# Antibody edits against a Fructobacillus cysteine desulfurase

A phenylalanine on a helix marks this site on the target, a cysteine desulfurase from Fructobacillus (the sequence may be one domain of it). The binder is an antibody Fv. All structures and binding outcomes here come from computation, and none was measured.

Target: MAFSKTVTVPKDGTYQIDPQIKKFTLLDLGFMTNNAGAYVLQRPLQPDLPIDQSIKLKIVFKADLSAFKLDVVSAAGIGPVDIFDRADKADVVELYHYYLQELEERQVIKKQS

Starting design: VH: QVQLQESGPGLVKPSETLSLTCTVSGFSVSDYLLHWVRQAPGKGLEWLGVIGRDDLIAYNTPFTSRLTISVDTSKNQFSLKLSSVTAADTAVYYCARGGHGTLEHWGQGTLVTVSS VL: EIVLTQSPDFQSVTPKEKVTITCRASQSVGHSLHWYQQKPDQSPKLLIKHASFSVSGIPSRFSGSGSGTDFTLTINSLEAEDAATYYCQQSRSSPYTFGQGTKLEIK

Predicted starting complex, target first:
């Protein structure tokens, strides 16, 4: 998936970078930096499983915060995973929106619809 | 094991500079937001400021002219300098690691007394 | 800056009673409100994060509620070891601010 200013998640909606995004906030939310200086967050969506066996929400911001990626990946890091078409979707989708709500409250992303 | 430990002189004369160091283990100072908080005897908690990597620094407004927070990544430490101190700066000083808006990991605190 | 006002300032309580402490913010902080316990000569200890979420290692008798401007910390069956000062803290905006504290003593 390519970096963009907006990301559309099928069966959910479109998210954009909040204009008030700050590096302080990303670090505070547990984003780690990679060798390119990008900010990477991964959060497990199946809390009853060991972390290395869980599907994960993955969010990556460019070092300059000009663009981002947002998707759900498998435990092996392979995406996209469709969380809206699973037997356990009620719990997985609830936790997925819970994590995104924190990002919206902290002015990192905004949901367009 | 996440740990933070404050160190520095416990007594500072008025008008001089208060200088403290926080030594951390179990994480790298370059990966987290690092805070200083103080508490005057018998009083509440007062947030002083925060440092992150790449020159990300913020100070509480009353302290912007007197406070310097810095990091030494080679020693895995961060520091506080407060210039021109008065008796009002007598407090226990805490370092803390930030996360998700919380301060979950605190040092033990060190009392600094400002007295002639 | 966001001012946090706690109530009461002080309360003398009997073990096994239910205790409530309130925190009122001068403007909305959403759910970005956290509670700390501080015993004498100790550093503060995080009890409740994001208004209502538990913290690992904290007894289940501690719970939190609220959003926006009005928040409550509840101790559902007070233990003698809960004698301490309690602080709320907001992280909605810089600077982080703390309430003035609520001191609980055991009768």
């Amino acid at each position: 998936m390519a970096f963009s200013k907006t990301v559309t998640v099928p069966k959910d909606g479109t998210y954009q970078i909040d204009p008030q995004i700050k590096k302080f906030t990303l670090l505070d939310l547990g984003f780690m930096t990679n060798n390119a200086g990008a900010y990477v967050l991964q959060r497990p969506l199946q809390p009853d499983l060991p972390i290395d066996q869980s599907i994960k929400l993955k969010i990556v911001f460019k070092a300059d915060l000009s663009a981002f990626k947002l998707d759900v990946v498998s435990a092996a890091g392979i995406g996209p995973v469709d969380i809206f078409d699973r037997a356990d979707k009620a719990d997985v989708v609830e936790l997925y929106h819970y994590y995104l709500q924190e990002l919206e409250e902290r002015q990192v992303i905004k949901k367009q619809s | 094991q996440v740990q933070l430990q404050e160190s520095g002189p416990g007594l500072v004369k008025p008008s001089e500079t208060l200088s403290l160091t926080c030594t951390v283990s179990g994480f790298s100072v370059s990966d987290y937001l690092l805070h200083w908080v103080r508490q005057a005897p018998g009083k509440g908690l007062e947030w002083l400021g925060v440092i992150g990597r790449d020159d990300l620094i913020a100070y509480n407004t009353p302290f912007t002219s007197r406070l310097t927070i810095s990091v030494d990544t080679s020693k895995n430490q961060f520091s506080l300098k407060l210039s021109s101190v008065t008796a009002a700066d007598t407090a226990v000083y805490y370092c803390a690691r930030g996360g998700h808006g919380t301060l979950e990991h605190w040092g033990q605190g060190t009392l600094v007394t400002v007295s002639s | 800056e966001i001012v946090l006002t706690q109530s009461p300032d002080f309360q003398s309580v009997t073990p096994k009673e239910k205790v409530t402490i309130t925190c009122r913010a001068s403007q909305s902080v959403g759910h970005s409100l956290h509670w700390y316990q501080q015993k004498p000569d100790q550093s503060p200890k995080l009890l409740i994060k994001h208004a209502s979420f538990s913290v690992s290692g904290i007894p289940s008798r501690f719970s939190g509620s609220g959003s926006g401007t009005d928040f409550t910390l509840t101790i559902n069956s007070l233990e003698a070891e809960d004698a301490a000062t309690y602080y709320c803290q907001q992280s909605r905006s810089s600077p982080y601010t703390f309430g003035q504290g609520t001191k609980l003593e055991i009768k």

Numbering runs sequentially along each chain, not by an antibody scheme. Binder residues are marked heavy or light, and other numbered residues are the target's. At the start, the phenylalanine, Phe24, lies against heavy Leu33, heavy Val50 and heavy Leu56, while the CDR-H3 backbone hydrogen-bonds to Asp28. Each design is made from the best so far, the template, and compared with it.

1. Light Phe53 in CDR-L2 rests against Tyr98. Is predicted binding worse or better with light Phe53 to Gln? Better, and the edit is carried forward. The glutamine only grazes Tyr98, while heavy Ala58 gains contact with Phe24. A polar side chain may let the antibody settle differently, though the contacts give no clear cause.

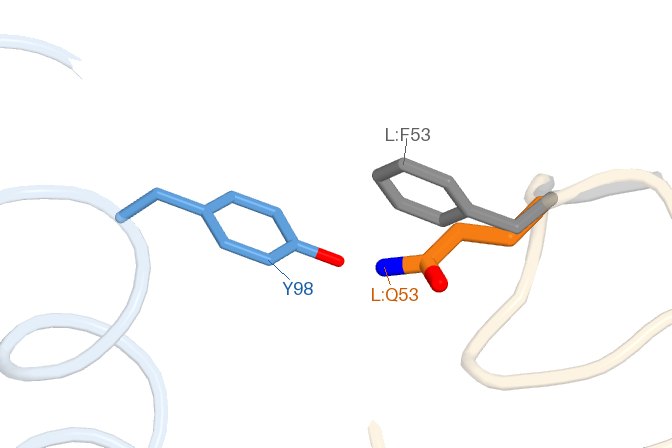
Light Phe53 to Gln beside Tyr98, with the old side chain (gray) overlaid on the new pose, the new one orange and the target blue. Here and below, any dashes link polar atoms that lie close in one sampled model; the description keeps to bonds found in a majority of the models.

2. Light Arg92 in CDR-L3 lies against Gln107. Does light Arg92 to Ser cost us anything? Yes, much predicted binding is lost. The serine hydrogen-bonds to the Glu105 backbone and its loop gains contacts with Lys22, Phe24 and Arg106, but heavy His100 loses hold of Glu102. That loss may outweigh the gains.

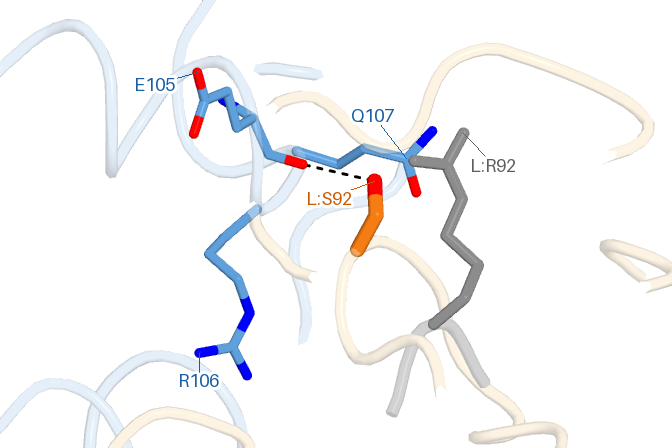
Light Arg92 to Ser, with Glu105, Arg106 and Gln107 of the target.

3. Heavy Arg53 in CDR-H2 touches Leu27 and hydrogen-bonds to the Phe31 backbone. We need a binder at least as good as the template. Does heavy Arg53 to Gln clear that bar? No, it is predicted to fall short. Glutamine keeps the Leu27 contact but loses the hydrogen bond, probably for lack of reach.

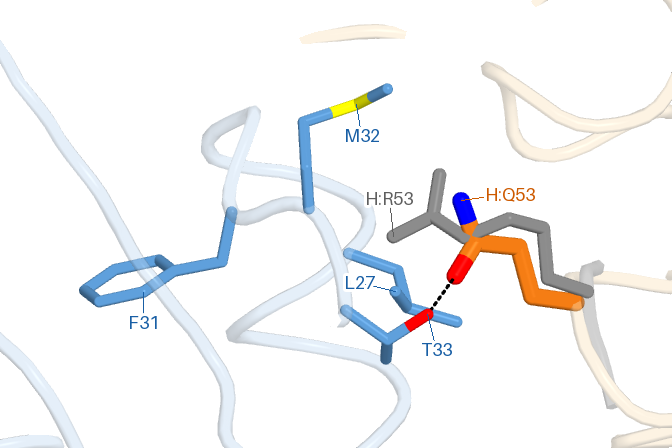
Heavy Arg53 to Gln, with the target's Leu27, Phe31, Met32 and Thr33.

4. Heavy Ala58 in CDR-H2 touches Phe24. After heavy Ala58 to Ile, how well does this antibody bind? Probably better than before, by the prediction, and this design becomes the template. Isoleucine meets the same ring, and its larger hydrophobic side chain plausibly covers more of it.

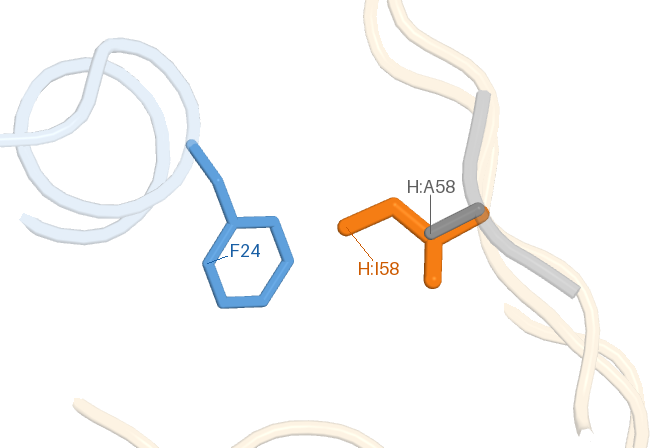
Heavy Ala58 to Ile beside the target's Phe24.

5. Light Tyr96 in CDR-L3 also sits against Phe24. If we change light Tyr96 to Lys, do we lose affinity? Yes, predicted affinity falls sharply. The antibody can no longer be placed reliably on the target. The likely trouble is a charge replacing an aromatic ring beside a hydrophobic residue.

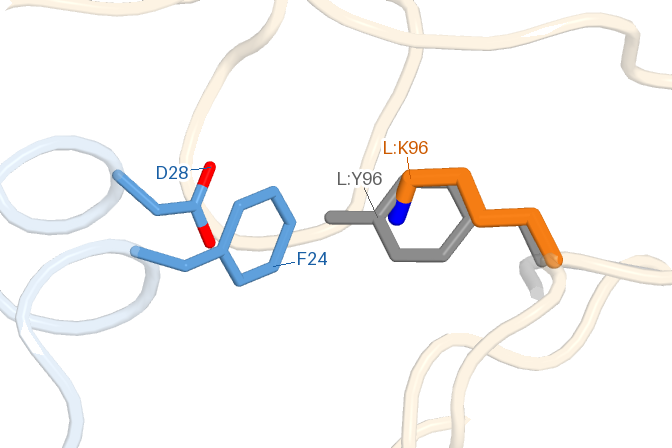
Light Tyr96 to Lys, overlaid on the earlier pose, with the target's Phe24 and Asp28.

6. Heavy Leu33 in CDR-H1 contacts Phe24, Leu27 and Asp28. What does heavy Leu33 to Ile do to affinity? Nothing meaningful; computed affinity holds steady, and the template keeps leucine. Isoleucine touches the same residues, presumably because it matches leucine in size and hydrophobicity.

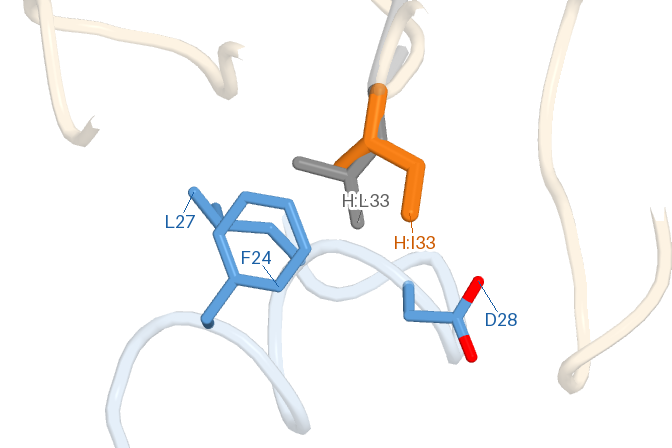
Heavy Leu33 to Ile, with the target's Phe24, Leu27 and Asp28.

7. Heavy Gly101 in CDR-H3 hydrogen-bonds through its backbone to Asp28. Is binding worse or better with heavy Gly101 to Ala? Far worse in the prediction, which yields no dependable pose. Even a methyl group may be too bulky here, or the loop may need a backbone shape that favors glycine.

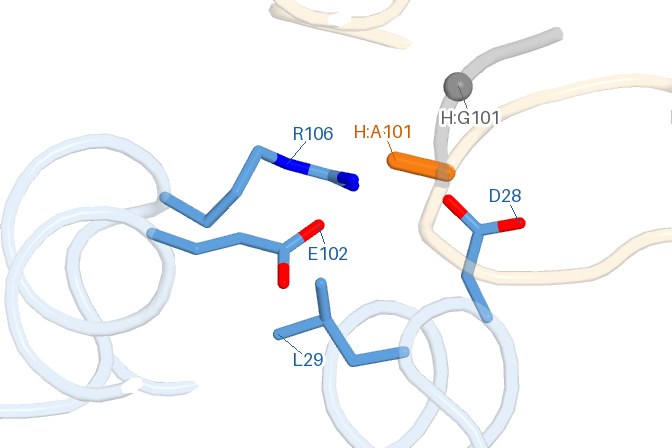
Heavy Gly101 to Ala, with the target's Asp28, Leu29, Glu102 and Arg106.

8. Heavy Leu33 lies across Phe24, Leu27 and Asp28. Does heavy Leu33 to Asp cost us any binding? Yes, the predicted loss is large, and the pose becomes uncertain. Aspartate would put a negative charge against hydrophobic side chains and near Asp28, which probably repels it.

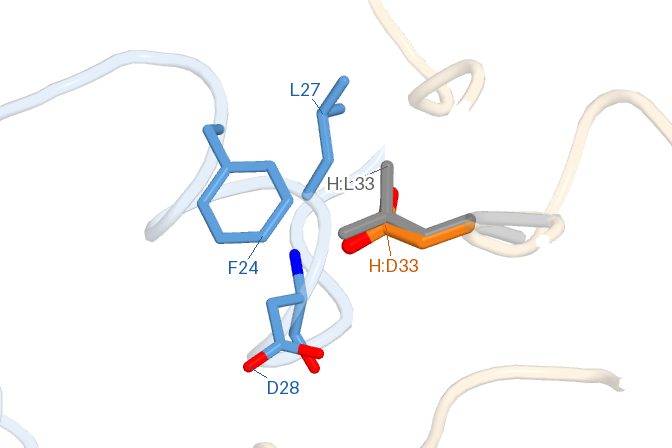
Heavy Leu33 to Asp, overlaid on the earlier pose, with the target's Phe24, Leu27 and Asp28.

9. Heavy Gly101 meets Asp28 with its backbone alone. Does heavy Gly101 to Tyr give a binder at least as good as the template? No, modelled binding falls far short. No trustworthy arrangement emerges, and a ring would likely crowd the loop away from Asp28.

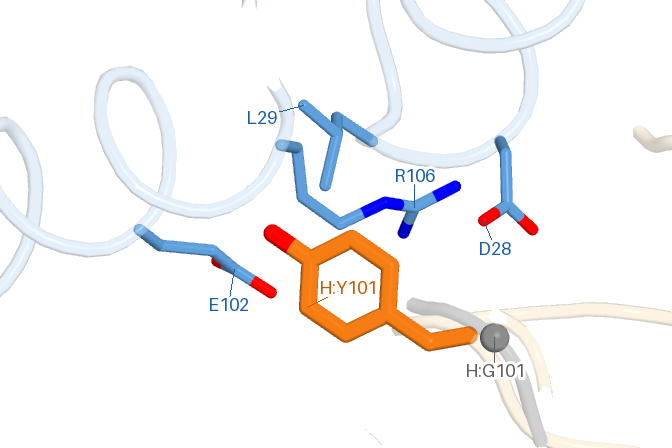
Heavy Gly101 to Tyr, overlaid on the earlier pose, with the target's Asp28, Leu29, Glu102 and Arg106.

10. Heavy Leu33 offers Phe24, Leu27 and Asp28 an aliphatic side chain. After heavy Leu33 to Trp, how well does the antibody bind? It is expected to bind much less well, and its placement is unresolved. Tryptophan is also hydrophobic, so bulk is the probable obstacle.

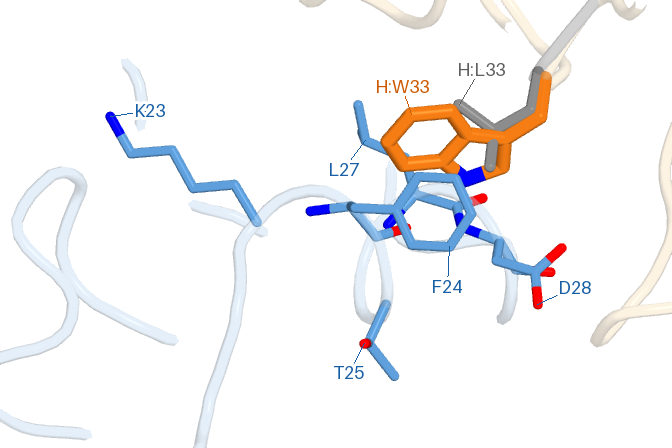
Heavy Leu33 to Trp, overlaid on the earlier pose, with target residues including Phe24, Leu27 and Asp28.

11. Heavy His100 in CDR-H3 bonds through its backbone to Asp28, touches Leu29 and Glu102, and hydrogen-bonds to the latter. If we change heavy His100 to Phe, do we lose affinity? Yes, computed affinity drops steeply. Phenylalanine keeps the Asp28 and Leu29 contacts but loses Glu102, and heavy Gly99 loses a backbone bond to Asp28. The cause is probably a ring that cannot donate a hydrogen bond to glutamate.

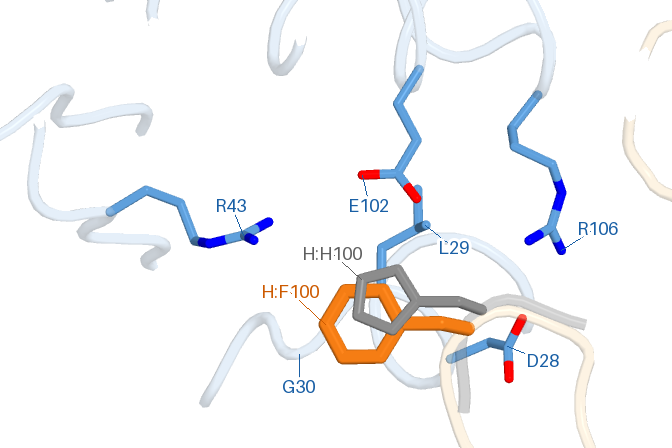
Heavy His100 to Phe, with target residues including Asp28, Leu29, Arg43 and Glu102.

12. Heavy Gly101 supplies a backbone hydrogen bond to Asp28. What does heavy Gly101 to Lys do to predicted affinity? It lowers it greatly, leaving no reliable pose. Lysine could in principle pair with aspartate, but its failure alongside alanine and tyrosine suggests that any side chain disturbs this position.

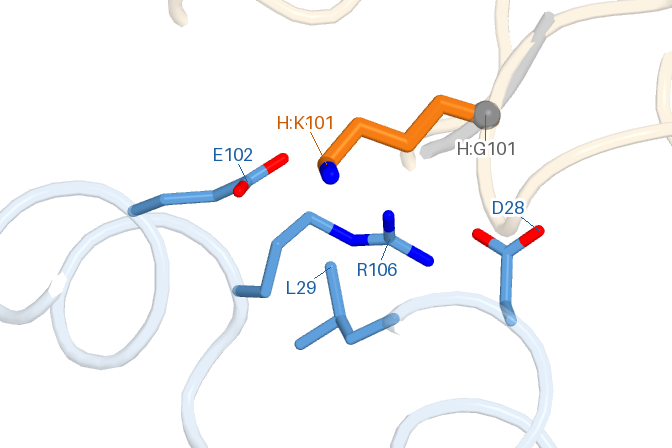
Heavy Gly101 to Lys, overlaid on the earlier pose, with the target's Asp28, Leu29, Glu102 and Arg106.

13. In the current template, heavy Arg53 rests on Leu27 and Thr33. Is modelled binding worse or better with heavy Arg53 to Leu? Far worse, with the complex too uncertain to read contacts from. Taken with the glutamine design, this suggests that both length and polarity matter here.

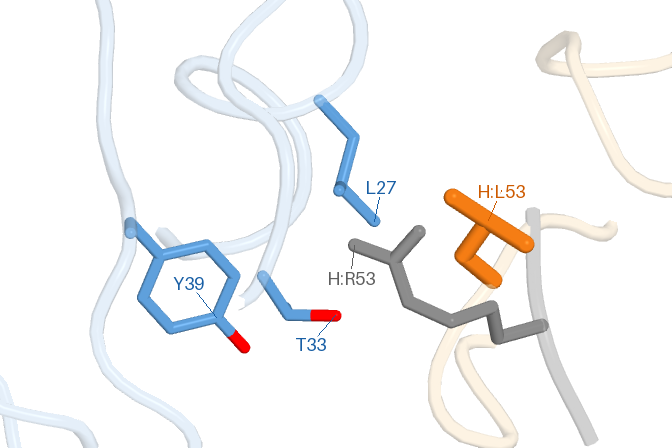
Heavy Arg53 to Leu, with the target's Leu27, Thr33 and Tyr39.

14. Heavy Leu33 still touches Phe24, Leu27 and Asp28. Does heavy Leu33 to Gln cost us anything? Yes, a great deal of predicted binding, and no firm pose remains. Glutamine is uncharged and close to leucine in size, so its polarity is the likely fault.

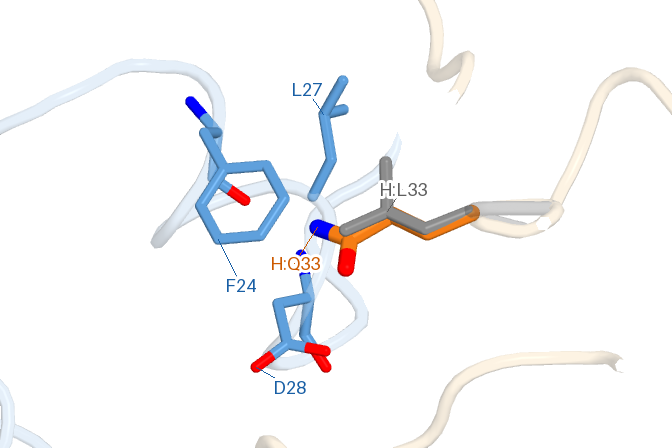
Heavy Leu33 to Gln, overlaid on the earlier pose, with the target's Phe24, Leu27 and Asp28.

15. Light Ser94 in CDR-L3 makes no consistent contact with the target. Does light Ser94 to Leu at least match the template? Yes, it is predicted to surpass it, and the edit is kept. Leucine reaches Phe24, heavy Asp54 gains a hydrogen bond to Thr33, and heavy Gly99 loses its bond to Asp28. Added hydrophobic cover on the ring plausibly explains the gain.

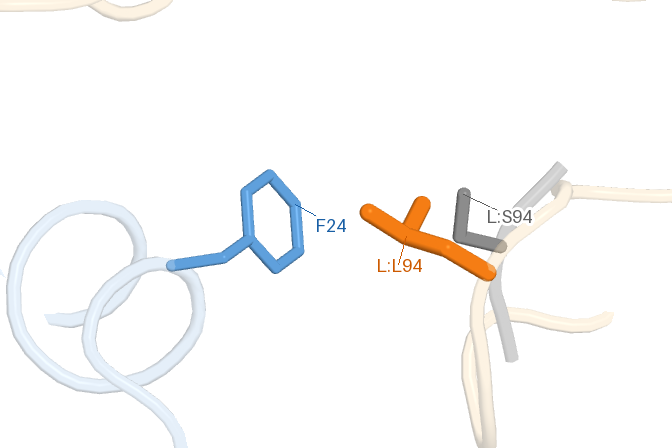
Light Ser94 to Leu beside the target's Phe24.

16. Heavy Leu33 sits against Phe24, Leu27 and the acidic Asp28. After heavy Leu33 to Lys, how well does the antibody bind? Far less well, the prediction says, and it offers no convincing pose. Any attraction to Asp28 apparently cannot repay burying a charge beside hydrophobic residues.

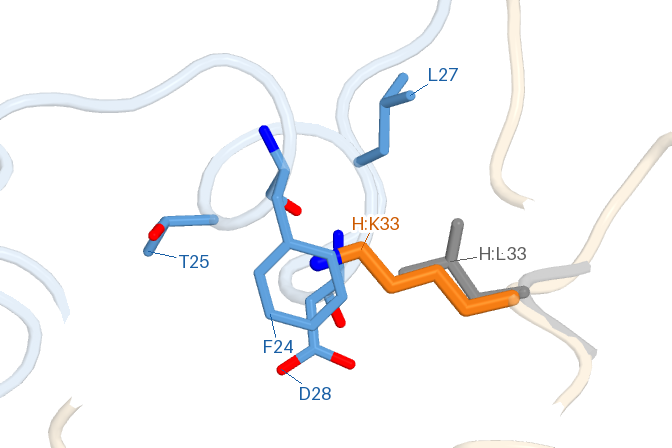
Heavy Leu33 to Lys, overlaid on the earlier pose, with the target's Phe24, Thr25, Leu27 and Asp28.

The best design combines light Phe53 to Gln, heavy Ala58 to Ile and light Ser94 to Leu. It is predicted to bind far better than the start, and its interface is modelled with confidence.

Final design: VH: QVQLQESGPGLVKPSETLSLTCTVSGFSVSDYLLHWVRQAPGKGLEWLGVIGRDDLIIYNTPFTSRLTISVDTSKNQFSLKLSSVTAADTAVYYCARGGHGTLEHWGQGTLVTVSS VL: EIVLTQSPDFQSVTPKEKVTITCRASQSVGHSLHWYQQKPDQSPKLLIKHASQSVSGIPSRFSGSGSGTDFTLTINSLEAEDAATYYCQQSRSLPYTFGQGTKLEIK

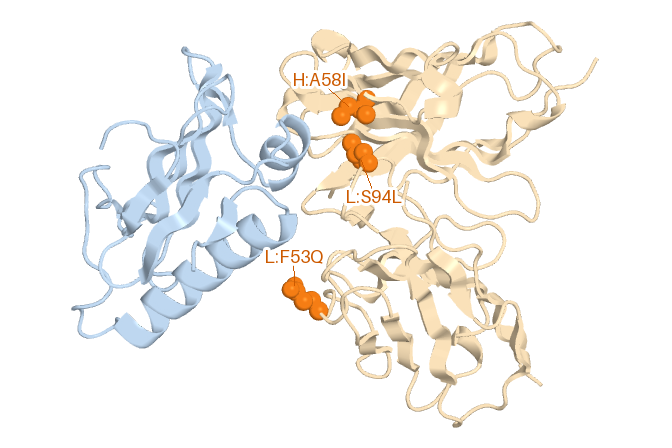
The final complex, with the target pale blue, the binder pale orange and side chains that differ from the start as orange spheres.

The predictions favor a hydrophobic collar around Phe24, built from heavy Leu33, heavy Val50, heavy Leu56, heavy Ile58, light Leu94 and light Tyr96. Heavy position 33 does best with a medium aliphatic side chain, leucine or isoleucine. Near Tyr98, light position 53 fares better as glutamine than as phenylalanine.

They also favor keeping the polar anchors: heavy Gly101 for its backbone bond to Asp28, heavy His100 for Asp28 and Glu102, heavy Arg53 for its reach to the Phe31 backbone, and light Arg92 beside Glu105 and Gln107. They argue against shortening those arginines, adding a side chain at heavy 101, placing a nonpolar ring at heavy 100, putting polar or oversized residues at heavy 33, and bringing charge against Phe24.